Shaping a nanobody against an EAL domain protein

The target was an EAL domain-containing protein from Enterobacteriaceae, and the sequence used may be just one domain of it. The site was a stretch of strands and loops with a helix at one side, mixing hydrophobic side chains, charged groups and exposed backbone. All structures and effects on binding described here came from structure prediction, and none was measured.

Target sequence: MDTTFIAEPIVSIDEKLLGVELLTRFISPDGRPLHPEFVISSWDLDRKRLFLYEQCGNIASMQKWFERKNLFCTLNIDQQMAFLIRHDYILRQTFESMPFIKLELSENFLGLDKGLKNPLLKALSQGVNGLWLDDLGAGNANVVSLMEGYFEVVKVDRCFFNQQVQKPTFVVVY

Starting nanobody, numbered sequentially along its chain: QVQLVESGGGLVQAEGSLRLSCLVSGDTENWFGMGWYRQAPGKQREFVARIDSNGRINYADSVRGRFTISKDNSKKTLYLQMGSLQPEDTAVYYCRLSAAFTYWGQGTQVTVSS

Predicted structure:
Amino acid sequence: MDTTFIAEPIVSIDEKLLGVELLTRFISPDGRPLHPEFVISSWDLDRKRLFLYEQCGNIASMQKWFERKNLFCTLNIDQQMAFLIRHDYILRQTFESMPFIKLELSENFLGLDKGLKNPLLKALSQGVNGLWLDDLGAGNANVVSLMEGYFEVVKVDRCFFNQQVQKPTFVVVY
Amino acid sequence: QVQLVESGGGLVQAEGSLRLSCLVSGDTENWFGMGWYRQAPGKQREFVARIDSNGRINYADSVRGRFTISKDNSKKTLYLQMGSLQPEDTAVYYCRLSAAFTYWGQGTQVTVSS
């Protein structure tokens, strides 16, 4: 199984580059793309830890570019990855050294409905890496109101969706 | 480089009012949100109020109806109008700006006496 990293641009409505979303593609031996969520969800904690180190290394290689251009980099994380970023000393220090990384949680993140009472979310929200929330179900204003205090961006409609003026996808092979 | 400077804190009696200001300097062209957080002695910092770049406003339940957040783009200043203040509102209040990086101010002390 081959793994590649893709940085998809995120642009403003007036087509200014704001940042990138770091995506992972998994290719089976027969050349077929696999669903990343399915591959990653099958990993134990140690495999997810290794993956986070790999992602940090790739992002760190571009750190001066992000800083010089004032760009963010979003990284999709699940529950176990969030736990690792908070509690693994090396990972926490590494993420803190790259404050332009934004941690994106899905609507299926465990304990999201607990809001302020979720100690992991509370701890992450107080860190230097901003929290983003991916696509809540349409129009659930009560859940969104509860969560927006901890999230700097919530993807709930097309207002966050930026049109890609060009398709500048690049592949990082390591 | 972006800097945030809070002002307007002080000592006020219960049921009183204060207005906090947060002056933003530097390049903030692509910000997502600005807000206020507070930290009481011995407690973790907590959310108070936020306004995003689309003008959406959110408040913590404990301050809803008593506090009003607003922004003056021409003055690059974020405000927090605090009314009906109670001793439990005593804290250091911090301004936060969310953009490519997340920025914090140094904080301003608000003390509410009974």

In the starting model, the nanobody's CDR1 reached the target's K16, L18, F72, W132 and V153. CDR3 ran past target residues 70–72, P99, F100 and K102, and both CDR2 and CDR3 met the target's E152. The framework touched the target's G149 and the helix bearing K122 and Q126. Each variant was built on the best design so far, called the template, and compared with it. Replacements always refer to the nanobody.

The first variant combined N30D in CDR1 with R96S and T102S in CDR3, for a large predicted loss. In the template, N30 lay against the target's L18, R96 grazed the surface near its E152, and T102 hydrogen bonded to that glutamate. Adding a negative charge and removing a positive one may have suited this acidic neighbor poorly, but the variant could not be placed reliably and no single cause stood out.

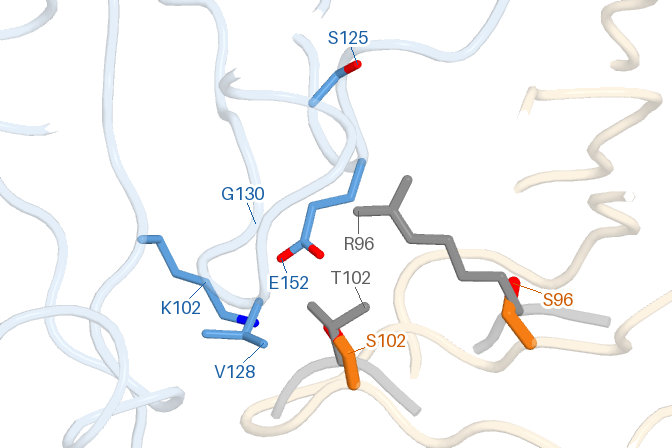
T102S and R96S, with old side chains in gray, new ones in orange, and target residues including K102, G130 and E152 in blue. Throughout, dashed lines are the polar contacts of just the one model drawn; the text counts only contacts that most of the models share.

A100V, alone in CDR3, was far inferior by the score. The alanine had nestled against the target's N70, L71 and F72 while its backbone hydrogen bonded to the target's K102. Valine branches right beside the backbone and may have crowded that arrangement, though the model offered no dependable pose to check.

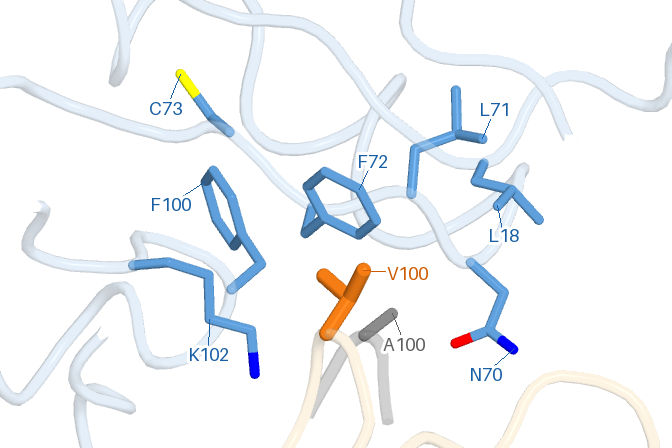
A100V laid onto the template's pose, near the target's N70, L71, F72 and K102.

A100L was also predicted to diminish binding sharply, again without a settled pose. Leucine branches one carbon farther out than valine, so the two results together suggested a shortage of room whichever shape was offered.

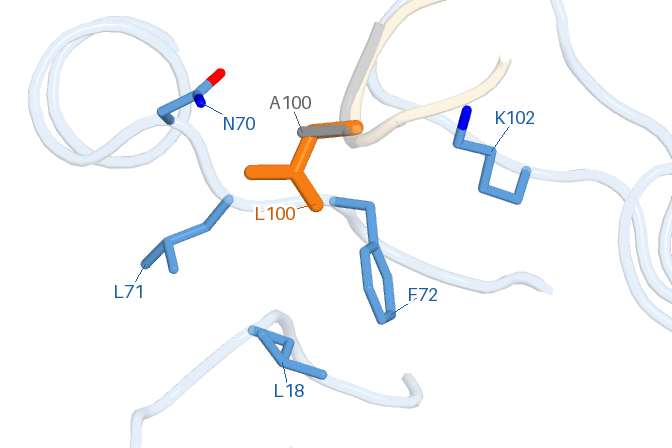
A100L laid onto the template's pose, beside the target's L18, N70, L71, F72 and K102.

E29S in CDR1, R56Y in CDR2 and T102V in CDR3 together gave a predicted loss. They removed the charge that paired with the target's K16 and the hydroxyl that bonded to its E152, while R56 had made no lasting contact. Where the variant sat was uncertain.

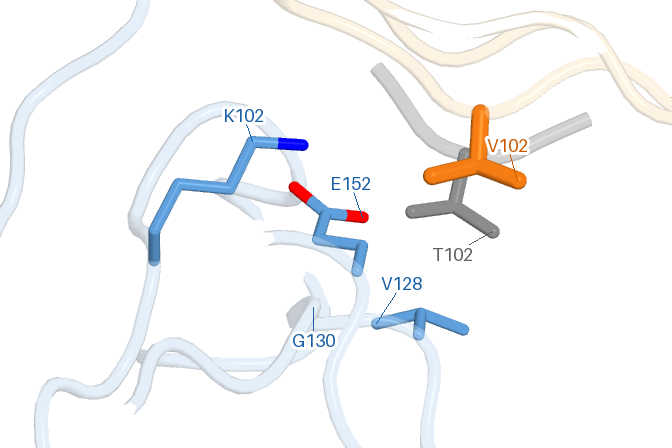
T102V with the target's K102, V128, G130 and E152.

T102V by itself was inferior by the score too, and its pose was likewise unresolved. Valine has nearly the shape of threonine but carries a methyl in place of the hydroxyl. That pointed to the hydrogen bond with the target's E152 as the useful feature of this position.

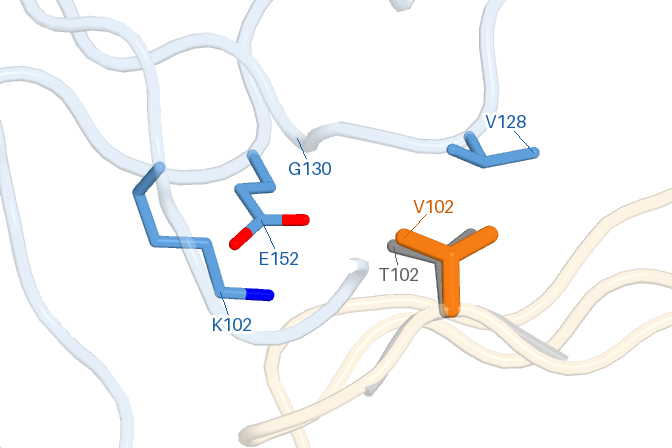
The lone T102V replacement among target residues K102, V128, G130 and E152.

A variant carrying F32Q, R50I and S98G, one in each CDR, showed a steep predicted loss. F32 had rested on the target's hydrophobic F72, W132 and V153. R50 had bonded to the backbone of the target's E152, and S98 had also bonded to that residue. Giving up an aromatic ring and those polar groups at once was plausibly too much, but no trustworthy complex emerged to separate the effects.

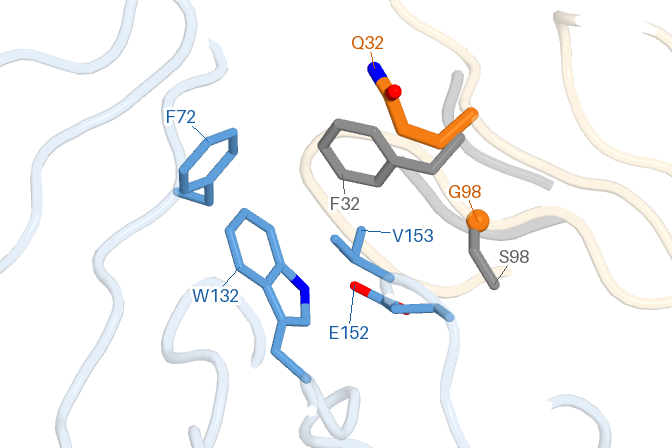
F32Q and S98G laid onto the template's pose, with the target's F72, W132, E152 and V153.

N58G in CDR2, with A100K and Y103D in CDR3, was predicted to weaken binding greatly. N58 and Y103 had only brushed the target's E148 and N70, respectively. Lysine brought bulk and charge to the seemingly tight position 100, close to the target's own K102. It was a reasonable suspect, although the variant had no clear pose and the other replacements could have contributed.

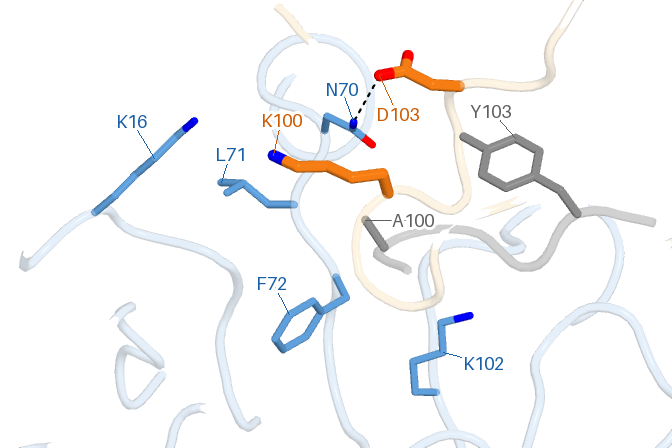
A100K and Y103D near the target's K16, N70, L71, F72 and K102.

R56V left the score essentially unchanged. The arginine had no stable partner, and valine merely skimmed the target's Y174. Elsewhere, the nanobody's R45 lost its backbone bond to the target's Q126, and F101 drew away from the target's E67, at no evident net cost. The starting design remained the template.

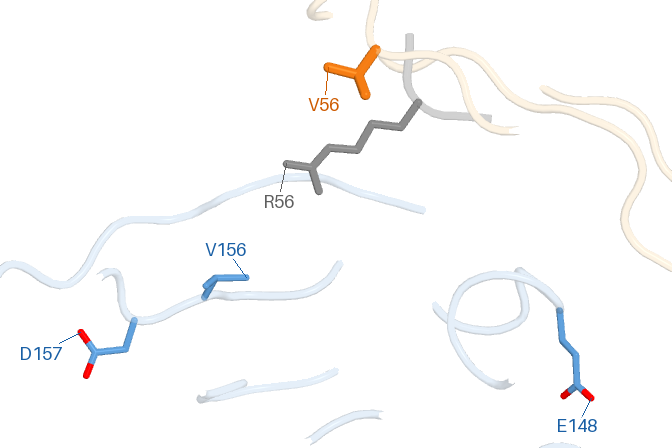
R56V with the target's E148, V156 and D157.

N58R produced a predicted gain. Where asparagine had hardly reached the target's E148, the longer arginine lay against its terminal Y174, the kind of aromatic surface that arginine often favors. The nanobody's R50 and R96 gained hydrogen bonds to the target backbone at Y174 and G149, respectively, and R45 traded its bond to Q126 for one to Y150. The benefit may therefore have come partly from a resettling of the interface. This variant became the template.

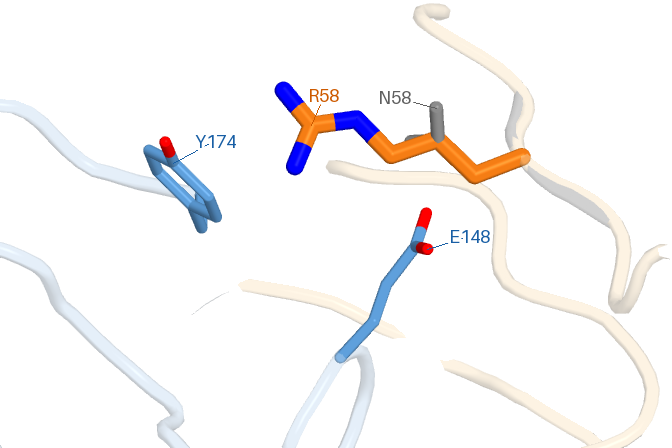
N58R beside the target's E148 and Y174, with the earlier nanobody laid onto the new pose.

R56Y, R58I and A99R together scored far below the new template. R56 had lightly touched the target's V173, R58 had leaned on Y174, and CDR3's A99 had bonded through its backbone to the target's K102. An arginine so near that lysine might have been repelled, but without a credible pose this remained a guess.

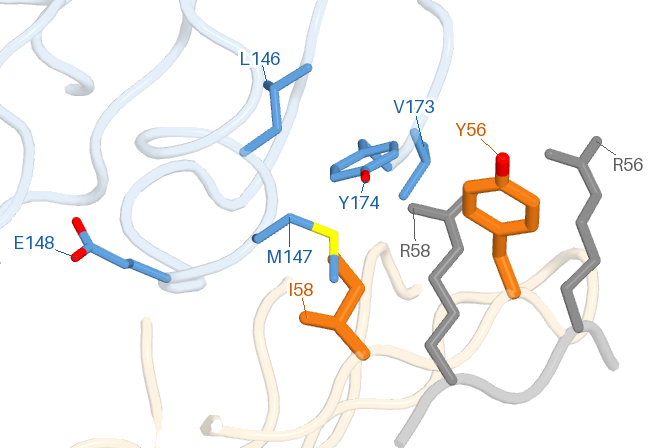
R58I and R56Y near the target's M147, E148, V173 and Y174.

For F32Y, R96I and T102N, the predicted loss was large. Tyrosine added a hydroxyl to the ring facing the target's F72, W132 and V153, and isoleucine could not keep R96's bond to the target's G149 backbone. Asparagine remained polar but differed in reach from the threonine that met E152. The model found no convincing placement, and any of these could have mattered.

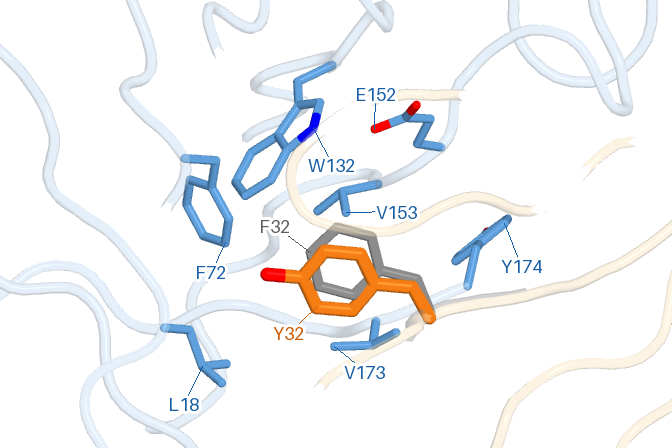
F32Y laid onto the template's pose, with target residues including L18, F72, W132 and V153.

N30I, F32I and R96G were jointly far inferior by the score and yielded no reliable complex. Isoleucine might seem a fair match for the target's L18 at position 30, or for its aromatic patch at position 32, but it lacks phenylalanine's broad, flat face. Glycine also removed the side chain that had reached the target's G149, so the loss could not be assigned to CDR1 alone.

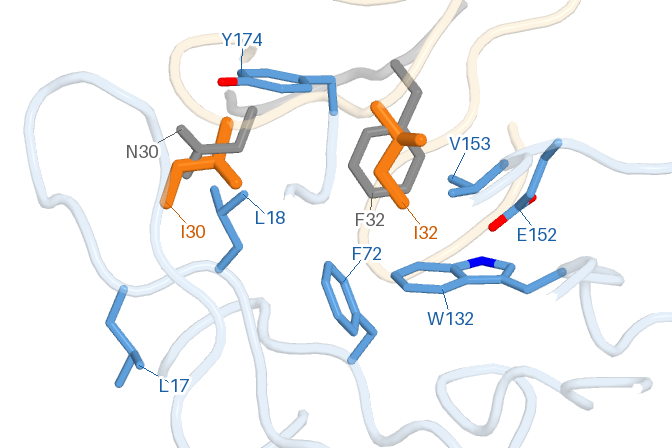
F32I and N30I near the target's L18, F72, W132 and V153.

R56V, now on the template containing R58, made no appreciable difference to predicted binding. Arginine's faint touch on the target's V173 disappeared, as did contacts from the framework's R45 to the target's Y150 and from F47 to its E148. Neutral results on both templates suggested that position 56 contributed little.

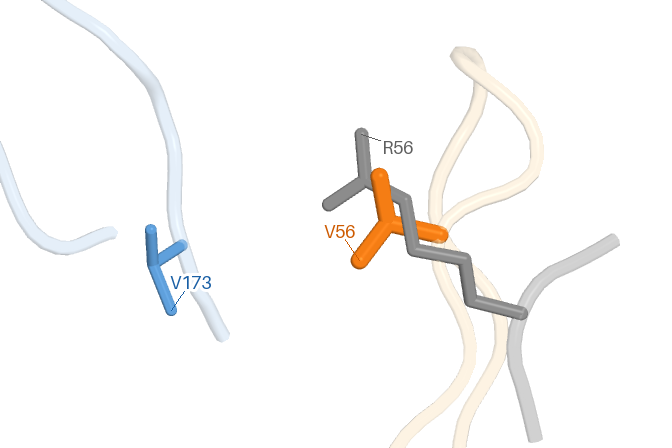
R56V next to the target's V173.

T102V on this template was again predicted to diminish binding, and this time the pose could be read. Valine only grazed the target's K102, G130 and E152, with the hydrogen bond gone. The nanobody's Q44 also left the target's K122, and R96 lost its bond to G149. This strengthened the inference that the hydroxyl helped hold CDR3 in place.

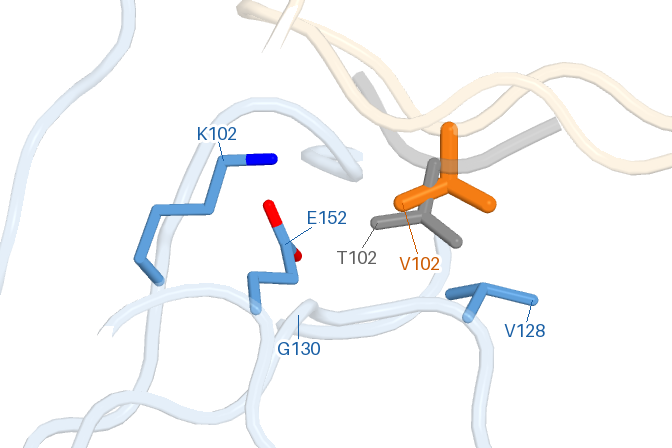
T102V shown against the target's K102, V128, G130 and E152.

Combining F32W with D52G and R58M in CDR2 brought a predicted loss. Tryptophan enlarged the ring on the target's hydrophobic patch, while the other replacements altered D52 and R58, which had both rested on its Y174. The pose was too uncertain to tell crowding from lost packing.

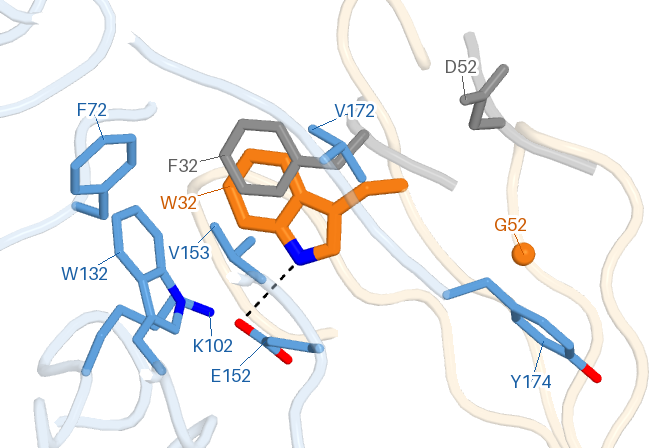
F32W and D52G with target residues including F72, W132, V153 and Y174.

R50K, A99Y and T102I made a variant that was inferior by the score. Lysine bonded to the target's F151 backbone but gave up arginine's contacts with E152 and Y174. Y99 kept the backbone bond to the target's K102, added one to L18, and packed against L18, N70 and F72. I102, like valine, could not hydrogen bond to E152 through its side chain, and contacts made by the nanobody's Q44, R45 and R96 also fell away. The tyrosine's added contacts apparently did not offset these losses.

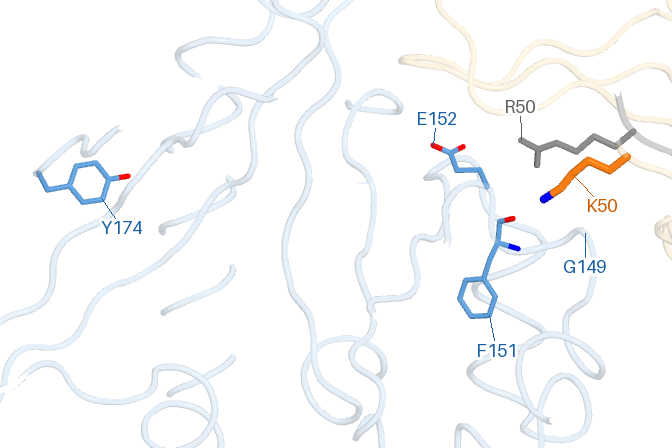
R50K with the target's G149, F151, E152 and Y174.

D52S, A100I and T102N were predicted to cut binding severely, and no firm pose resulted. Serine shortened a side chain that had met the target's Y174, and asparagine replaced the threonine bonded to its E152. Isoleucine put a branched side chain against the target's N70 and L71, so the outcome was consistent with crowding at position 100, without isolating it.

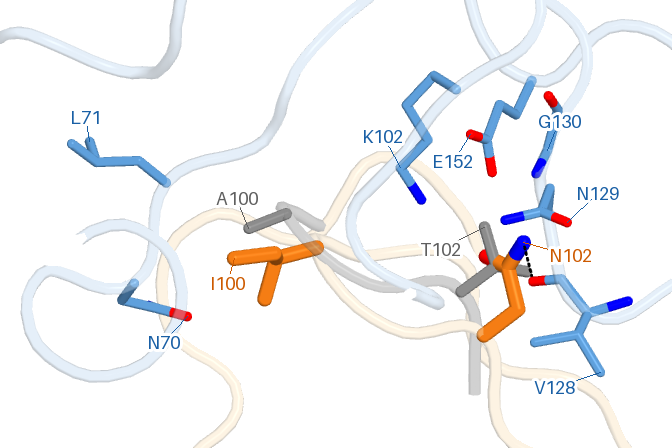
A100I and T102N near the target's N70, L71, K102, G130 and E152.

D52T, R58I and F101I together delivered a large predicted gain. T52 packed against the target's V173 as well as Y174, perhaps because an uncharged side chain with a methyl group suited them better than aspartate. I58 lay against the target's E148 instead of Y174, and I101 kept phenylalanine's contacts with the target's P99 and F100. In the framework, Q44 and R45 engaged the target's Q126 and F47 settled on its Y150, while R45 released Y150 and R50 released Y174. No replacement could be credited alone, and R58I had earlier been part of a much poorer variant. All three were carried forward.

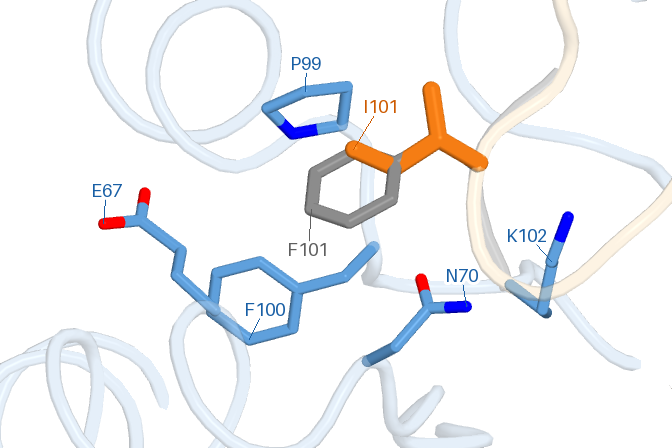
F101I with the target's E67, N70, P99, F100 and K102.

That variant was the best design overall, far superior to the start by the score, though its interface was modelled with only moderate confidence. Its net replacements were D52T, N58I and F101I.

Final nanobody: QVQLVESGGGLVQAEGSLRLSCLVSGDTENWFGMGWYRQAPGKQREFVARITSNGRIIYADSVRGRFTISKDNSKKTLYLQMGSLQPEDTAVYYCRLSAAITYWGQGTQVTVSS

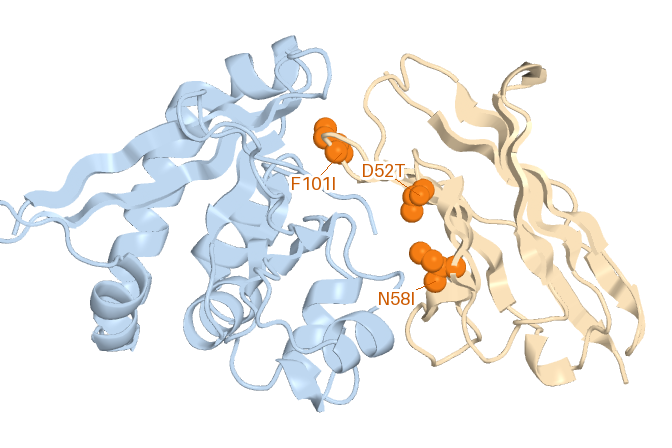
The final complex, with the target in pale blue, the nanobody in pale orange, and side chains that differ from the start as orange spheres.

For this target, the predictions favored a small residue at nanobody position 100, where alanine fitted against the target's N70 and L71 and the backbone of positions 99 and 100 bonded to its K102. They also favored polar partners for the target's E152: threonine's hydroxyl at 102, supported in the final model by a salt bridge from R96, packing from S98 and a bond from R50 to the target backbone. F32 covered the target's F72, W132, V153 and V173, and every variant that changed it fared worse, though always alongside other replacements.

Around that core, the best prediction had threonine at 52 against the target's V173 and Y174, isoleucine at 58 against E148, and isoleucine at 101 against P99 and F100. It kept E29 paired with the target's K16, and the framework's Y37, Q44, R45 and F47 against the target's helix and its G149–Y150 loop. Position 56 accepted either arginine or valine. What the predictions most clearly argued against was a bulkier side chain at 100 or a purely hydrophobic one at 102.